Designing a minibinder against a gamma-butyrobetaine hydroxylase-like domain

The target is the gamma-butyrobetaine hydroxylase-like N-terminal domain-containing protein from Alteromonadales.

Target sequence: MALTMISITDAQLHCDSSLVKVCFDDNSNHFISFELLRIYSPMACKVPDGHQQPRLVTDKAFVRVDKMTHLPKGGLTITFDDGHFSGIFEPHYLLKLCQEQDSLWCDYLARFKAAQQWRNNTISAQVLY

Starting binder: MRLRVIENDVPSEEVFEAYLSSPELRARAFAVFYRRVRERRDPRYRRAARLLERLRERLGLSPEEVERFLREYLGQ

Structure prediction before any mutation:
């Protein structure tokens, strides 16, 4: 079977640091930011009907967590203070985010800069709309 | 599985080391500490200023480099 048999053993909200410490049953421990979880939440990654890409998440540098719940089947859900419900962070997906957080952050920044370049070019499109 | 909430305004050494190990996490730390320093009404501003300076010094960054980083990170 290609699926990983990983489970989450501990999750700690460090509210003033805006970090979650996640511990897995392979004895690995990870810190990951509220912002990165908000950007890459399963629900935030959904592609809207008629679109080719998920909506770009912006302005979440200071997002807080209102609620974090562990599900009986092993995943985590998070509700952020902007009203966003994360969907289910399955253990394998959460571990992937933790392990790849620096590259995912670089990918996010590249997407953000490209969108700003598009919006700057759309200053001309602002004239057209 | 254990779920815990830590309401601590002083990061532990474990958290501080996490900041040092990751560009994403350190950007987070600079933003949080910088905001507290700029929010003069926040009673934690002096502690945040010391933590910001400690982080900057450990990373070998000038104050100007931190300001540029924060401008880019916060979209200012």
């Amino acid at each position: 079977m290609a699926l990983t048999m990983i489970s989450i053993t501990d999750a700690q909200l460090h509210c003033d640091s805006s970090l979650v410490k996640v511990c897995f049953d392979d004895n690995s421990n990870h810190f990951i930011s509220f912002e990165l979880l908000r950007i890459y939440s399963p629900m935030a990654c959904k592609v809207p009907d008629g679109h080719q890409q998920p909506r770009l998440v912006t302005d979440k540098a200071f997002v807080r967590v209102d609620k974090m719940t562990h599900l009986p089947k092993g995943g985590l859900t998070i509700t952020f203070d902007d009203g966003h419900f994360s969907g289910i962070f399955e253990p394998h997906y959460l571990l992937k985010l933790c392990q790849e957080q620096d590259s995912l952050w670089c990918d996010y920044l590249a997407r953000f800069k490209a969108a700003q370049q598009w919006r700057n070019n759309t200053i001309s499109a602002q004239v057209l709309y | 599985m254990r779920l815990r909430v830590i309401e601590n305004d002083v990061p532990s050494e474990e958290v501080f080391e996490a900041y040092l190990s990751s560009p994403e996490l350190r950007a987070r730390a600079f933003a949080v500490f910088y905001r507290r320093v700029r929010e003069r009404r926040d009673p934690r501003y002096r502690r945040a200023a010391r933590l910001l300076e400690r982080l900057r010094e450990r990373l070998g960054l000038s104050p100007e480099e931190v300001e540029r980083f924060l401008r880019e990170y916060l979209g200012q």

All structures and binding outcomes here are computational predictions, and none has been measured.

1. Ile6Thr with Arg44Leu scores about level with the starting design, which stays the running best. On the binder's strand, Thr6 keeps the backbone hydrogen bonds to the target's Leu13 and Cys15 but stops touching His14. In the third helix, Leu44 cannot form arginine's salt bridge to the target's Asp16. Both lost contacts seem dispensable here.

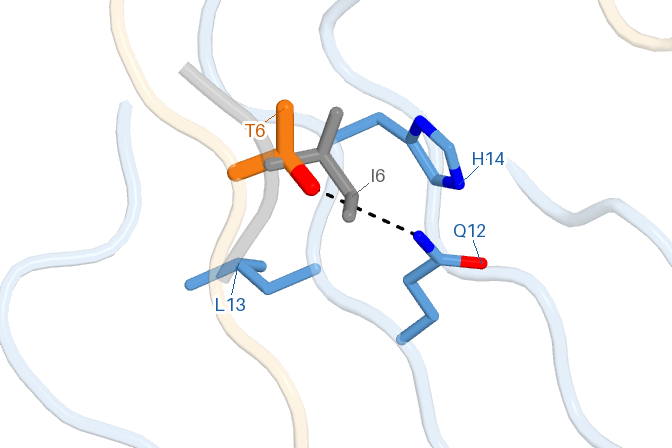
Ile6Thr beside target Gln12, Leu13 and His14, with the old side chain gray, the new one orange and target residues blue. Here and below, any dashes link polar atoms that lie close in one sampled model; a bond that most other predictions lack is treated as absent in the text.

2. Arg2Ile with Leu3Ile is predicted to improve binding, and the pair joins the running best. These strand positions keep their partners: Ile2 hydrogen-bonds through its backbone to the target's Thr9 and Ala11, and Ile3 rests against Met68, Thr69 and His70. Beta-branched side chains favor an extended backbone, so they may steady the strand pairing.

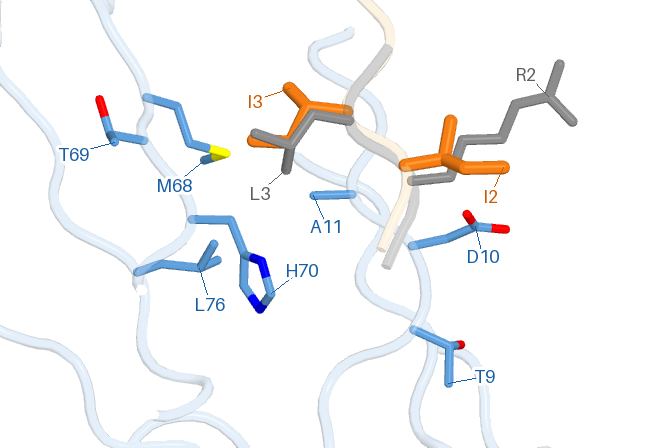
Arg2Ile and Leu3Ile near target Thr9, Ala11, Met68, Thr69 and His70.

3. Arg4Trp with Ala27Val ranks far worse than the running best. Arg4 had paired with the target's Ala11 and Leu13 backbone and lain against Gln12, while Ala27, in the second helix, touched the target's Trp105. The variant cannot be placed reliably on the target. Extra bulk at either site could be responsible.

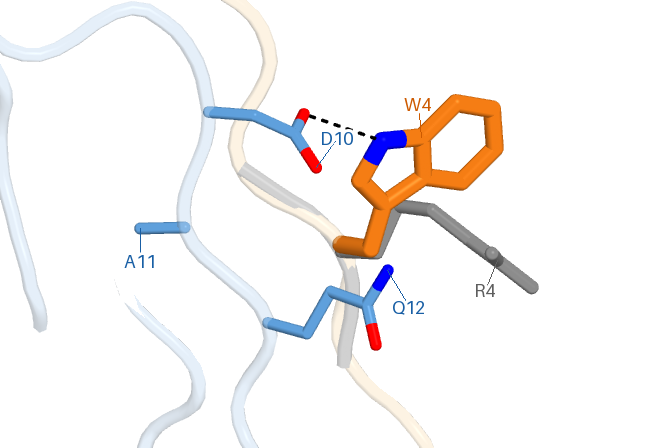
Arg4Trp with target Asp10, Ala11 and Gln12.

4. Ile6Val with Glu7Val is expected to give a weaker binder. Val6 preserves isoleucine's contacts, and Val7, in the following loop, sits closer against the target's Cys15 than glutamate did. However, the binder's Ile2 loses its backbone bonds to the target's Thr9 and Ala11. Fraying at that end of the strand may outweigh the local gain.

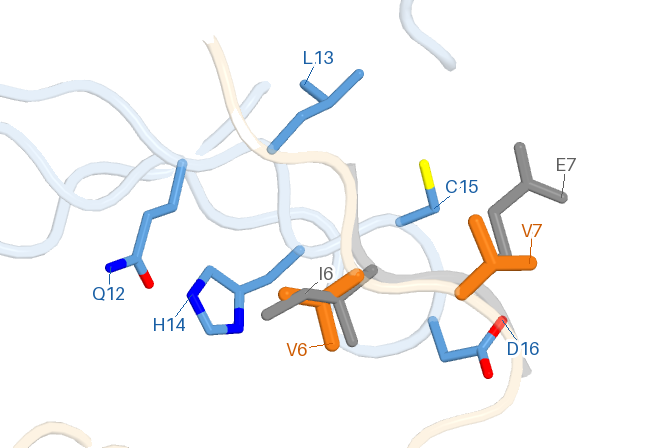
Ile6Val and Glu7Val along target Gln12 through Asp16.

5. Asp9His with Leu25Phe scores below the running best. In the loop, His9 still hydrogen-bonds to the target's Asp16 and removes a pairing of like charges. In the second helix, though, Phe25 leaves the target's Phe31 and Ile32, which leucine covered, for Ser33, Leu36, Gln101 and Trp105. The binder's Glu24 and Ala27 lose contacts in that area, suggesting that the ring displaces its neighbors.

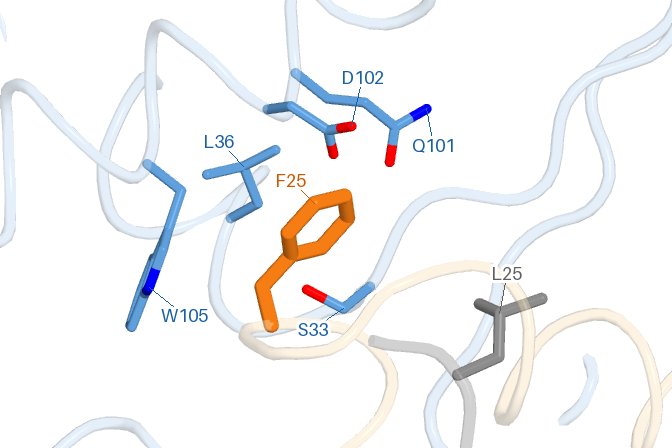
Leu25Phe near target Ser33, Leu36, Gln101 and Trp105, with the old binder overlaid on the new pose.

6. Ser21Asn with Arg28Tyr is predicted to impair binding. Binder position 21 makes no lasting contact either way. In the second helix, Arg28 had a salt bridge to the target's Glu35 and a hydrogen bond to the Ala61 backbone. Tyr28 gives up both and leans toward Ser18 and Leu19. A rigid ring may suit this polar site poorly, though its effect is not isolated.

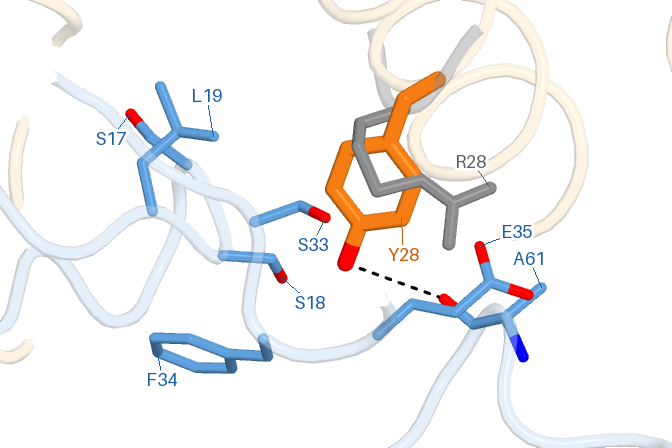
Arg28Tyr among target Ser18, Leu19, Ser33, Glu35 and Ala61.

7. Arg28Gln with Tyr73Arg ranks better, and both changes are carried forward. Gln28 keeps the hydrogen bond to the target's Ala61 backbone and touches Ser18 and Ser33, but drops the salt bridge to Glu35. Arg73, in the fourth helix, supplies that bridge where tyrosine offered a hydrogen bond, and still lies against the target's Trp105. The changes look complementary, since Glu35 keeps a positive partner.

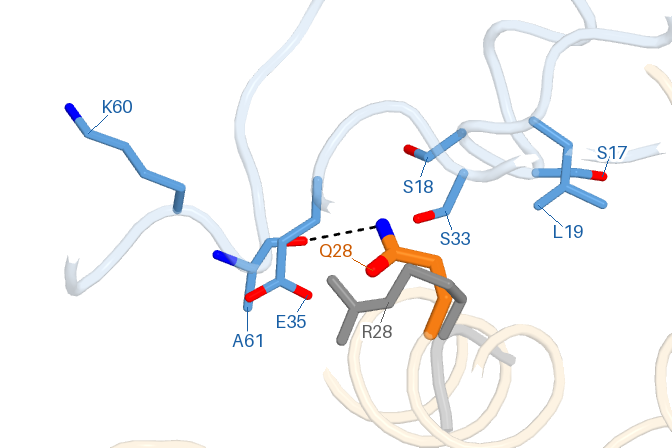
Arg28Gln with target Ser18, Ser33, Glu35 and Ala61.

8. Ile2Arg with Gln28His is predicted to diminish binding. Arg2 loses the backbone bonds to the target's Thr9 and Ala11 and only grazes Asp10 and Ala11. His28 trades the bond to the target's Ala61 for bonds to Ser18 and Glu35. Either change could be costly, and because Arg2 paired normally in the starting design, arginine itself does not preclude pairing.

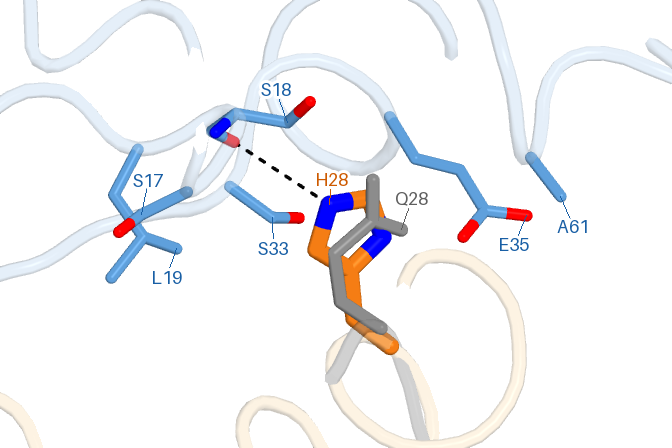
Gln28His with target Ser18, Ser33, Glu35 and Ala61.

9. Arg73Gln alone scores below the running best. The shorter, neutral glutamine holds neither the salt bridge to the target's Glu35 nor the contact with Trp105. This suggests that arginine's charge and reach matter where an acid sits near an aromatic ring.

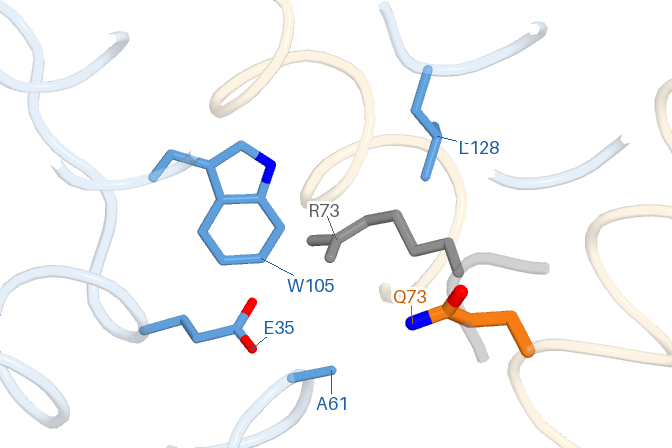
Arg73Gln near target Glu35 and Trp105.

10. Glu24Lys with Glu72Asp leaves predicted binding essentially unchanged, and neither is kept. Like glutamate, Lys24 in the second helix hydrogen-bonds to the target's Ser33 and touches Leu36 and Trp105. It adds a salt bridge to Glu35 and contacts with Gln101 and Asp102, with no evident benefit. Binder position 72 stays clear of the target in both forms.

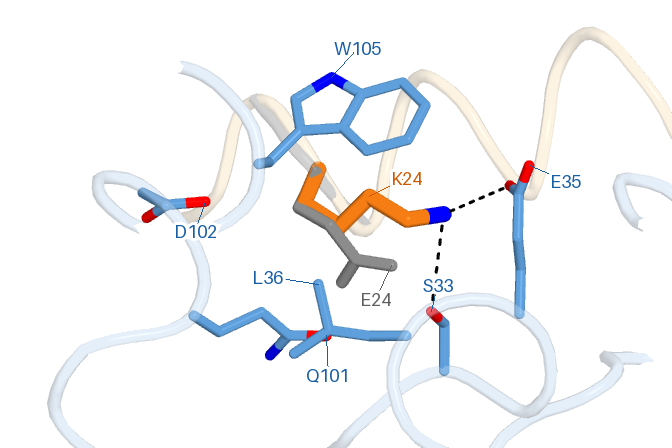
Glu24Lys among target Ser33, Glu35, Leu36, Gln101, Asp102 and Trp105.

11. Ile3Leu, a return to the original residue, ranks worse. Leu3 still meets the target's Met68 and Thr69 but loses His70. Leucine did reach His70 in the starting design, so isoleucine's advantage may lie as much in strand preference as in that contact.

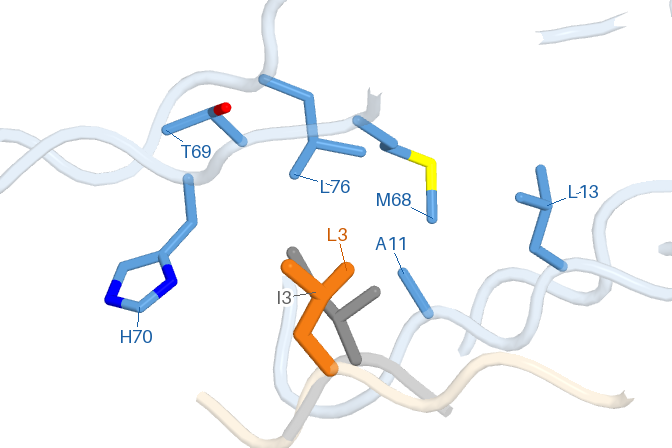
Ile3Leu facing target Met68, Thr69, His70 and Leu76.

12. Phe33Asn is predicted to boost binding and enters the running best. The binder's Phe33, in the second helix, had touched the target's Ser17, whereas Asn33 makes no persistent contact. Meanwhile the binder's Asp9 settles against the target's His14 and Asp16 and hydrogen-bonds to the Cys15 backbone. Removing the ring may let the binder's loop fit this polar stretch more closely.

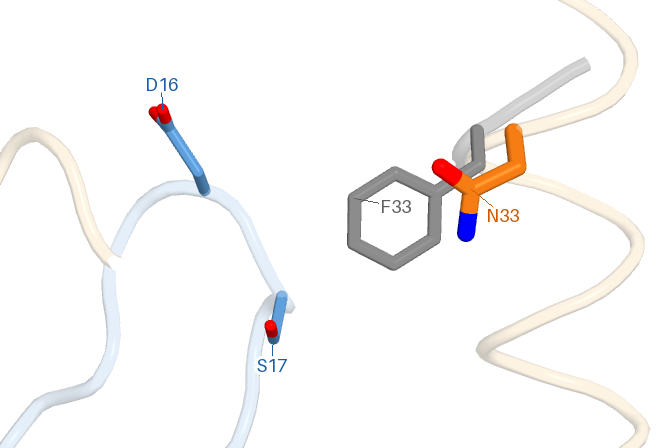
Phe33Asn near target Asp16 and Ser17.

13. Arg35Ile scores far below the running best. At this site in the second helix, both side chains touch the target's Phe62. Farther off, the binder's Glu24 loses its bonds to the target's Gln101 and Asp102. The local contacts do not explain so large a drop.

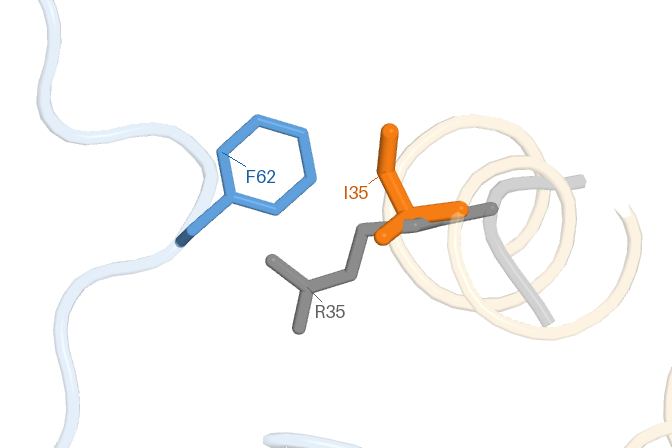
Arg35Ile beside target Phe62.

14. Arg35Phe is also expected to make a much weaker binder. The target's Phe62 is again contacted, but the binder's Asp9 loses contacts with the target's His14, Cys15 and Asp16. With two hydrophobic replacements faring badly, arginine's charge or flexibility probably matters, perhaps through a cation–π interaction with Phe62.

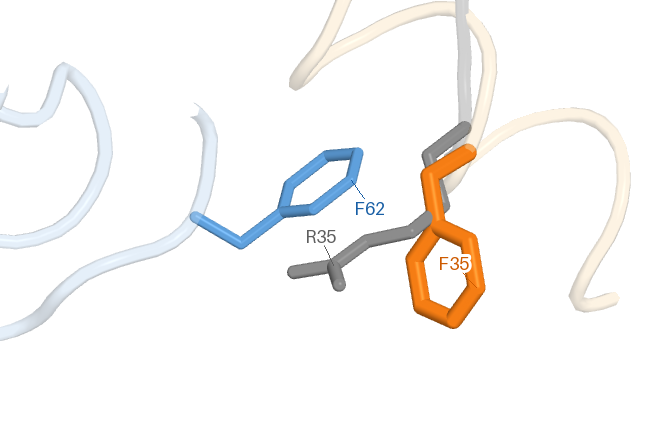
Arg35Phe beside target Phe62.

15. Glu24Asp ranks about the same as the running best and is not adopted. Asp24 retains the hydrogen bond to the target's Ser33 and contact with Leu36, Gln101 and Trp105. It loses the bonds to Gln101 and Asp102 and sits near the latter's negative charge. Taken with Lys24, this suggests that the position tolerates polar residues of differing length and charge.

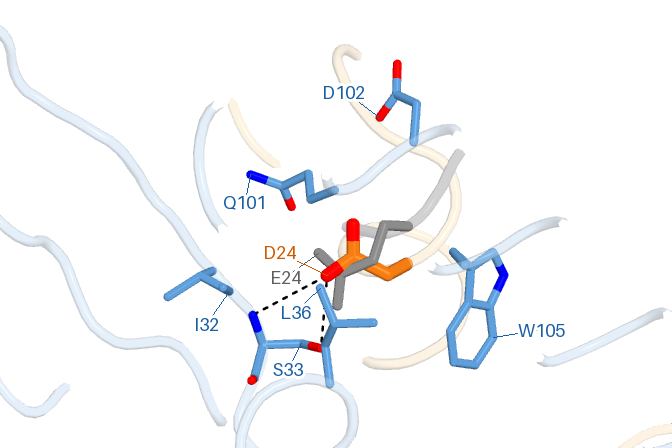
Glu24Asp among target Ser33, Leu36, Gln101, Asp102 and Trp105.

16. Ile6Pro with Leu25Ile is predicted to weaken binding. Ile25 keeps leucine's contacts with the target's Phe31 and Ile32 and adds Leu19. Pro6 loses the backbone bonds to the target's Leu13 and Cys15, and the binder's Met1 shifts into pairing with Thr9 and Ala11. Proline has no amide hydrogen to donate, making a disrupted strand the likelier cause.

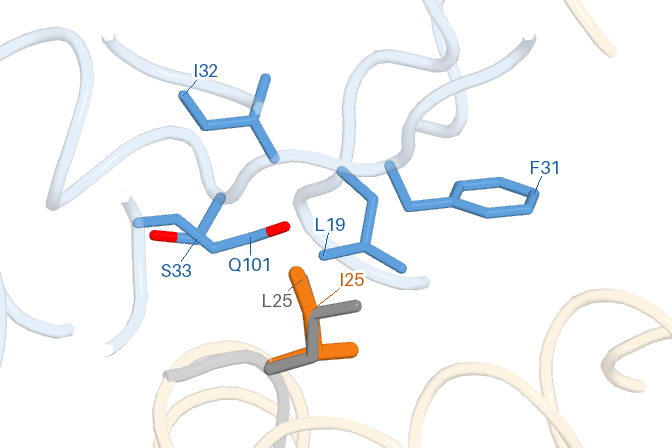
Leu25Ile with target Leu19, Phe31 and Ile32.

17. Ser22Glu ranks worse than the running best. Ser22, in the loop before the second helix, hydrogen-bonded to the target's Asp102, and glutamate puts a like charge there instead. The binder's Glu24 also loses its bonds to the target's Gln101 and Asp102, consistent with repulsion pushing this corner away.

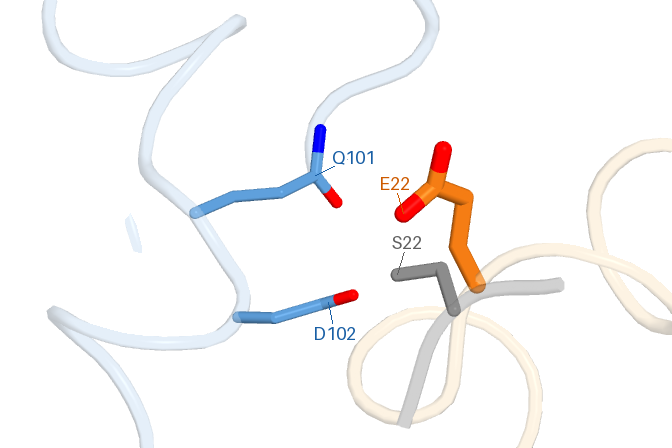
Ser22Glu near target Gln101 and Asp102.

18. Arg4Asn with Ile6Thr is predicted to impair binding severely. Asn4 merely touches the target's Leu13, losing arginine's backbone bonds to Ala11 and Leu13, and Thr6 no longer pairs with Leu13 and Cys15. The binder's Val5 bonds to Leu13 instead, as though the strand has slipped. Thr6 paired normally in step 1, so suspicion falls on asparagine, a poor strand former, or on the combination.

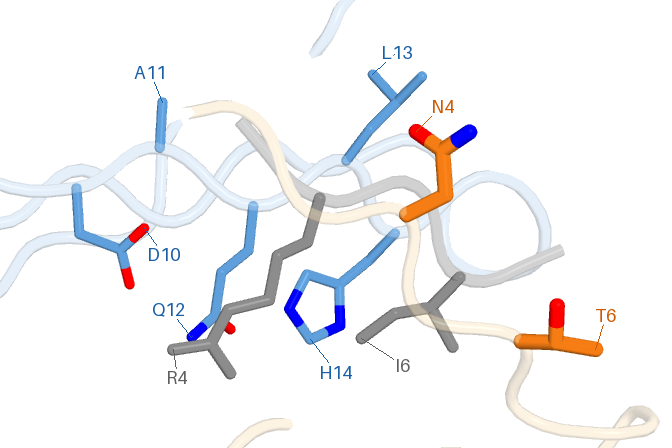
Arg4Asn and Ile6Thr along target Asp10 through His14.

The best design overall comes from step 12 and carries Arg2Ile, Leu3Ile, Arg28Gln, Phe33Asn and Tyr73Arg. It ranks far better than the start, and its interface is predicted with confidence.

Final binder: MIIRVIENDVPSEEVFEAYLSSPELRAQAFAVNYRRVRERRDPRYRRAARLLERLRERLGLSPEEVERFLRERLGQ

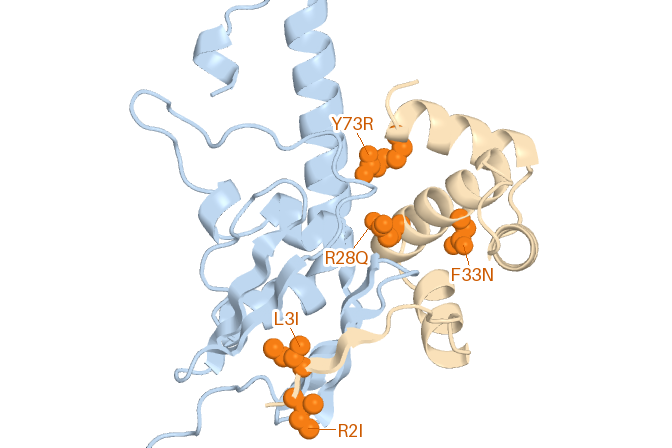
The final complex, with the target pale blue, the binder pale orange and side chains that differ from the start as orange spheres.

The predictions favor a binder whose strand pairs with the target from Thr9 to Cys15 through positions 2, 4 and 6. Isoleucine suits position 3, against the target's Met68 to His70, and the best design also has Ile2, Arg4 and Ile6. Variants that disturb this pairing rank worse, including those carrying Pro6 or Asn4.

On the helical face, the predictions favor arginine at binder position 35 against the target's Phe62, and at 73 against Glu35 and Trp105, the latter accompanied by Gln28 reaching the Ala61 backbone. They also favor a small hydrogen-bonding residue at 22 beside the target's Asp102, and asparagine over phenylalanine at binder position 33. Leu25 covers the target's Phe31 and Ile32, while binder position 24 accepts several polar side chains. Avoid an acid at 22 and hydrophobic replacements at 35. Rings at 4, 25 and 28 also look unfavorable, though each was tried only alongside another change.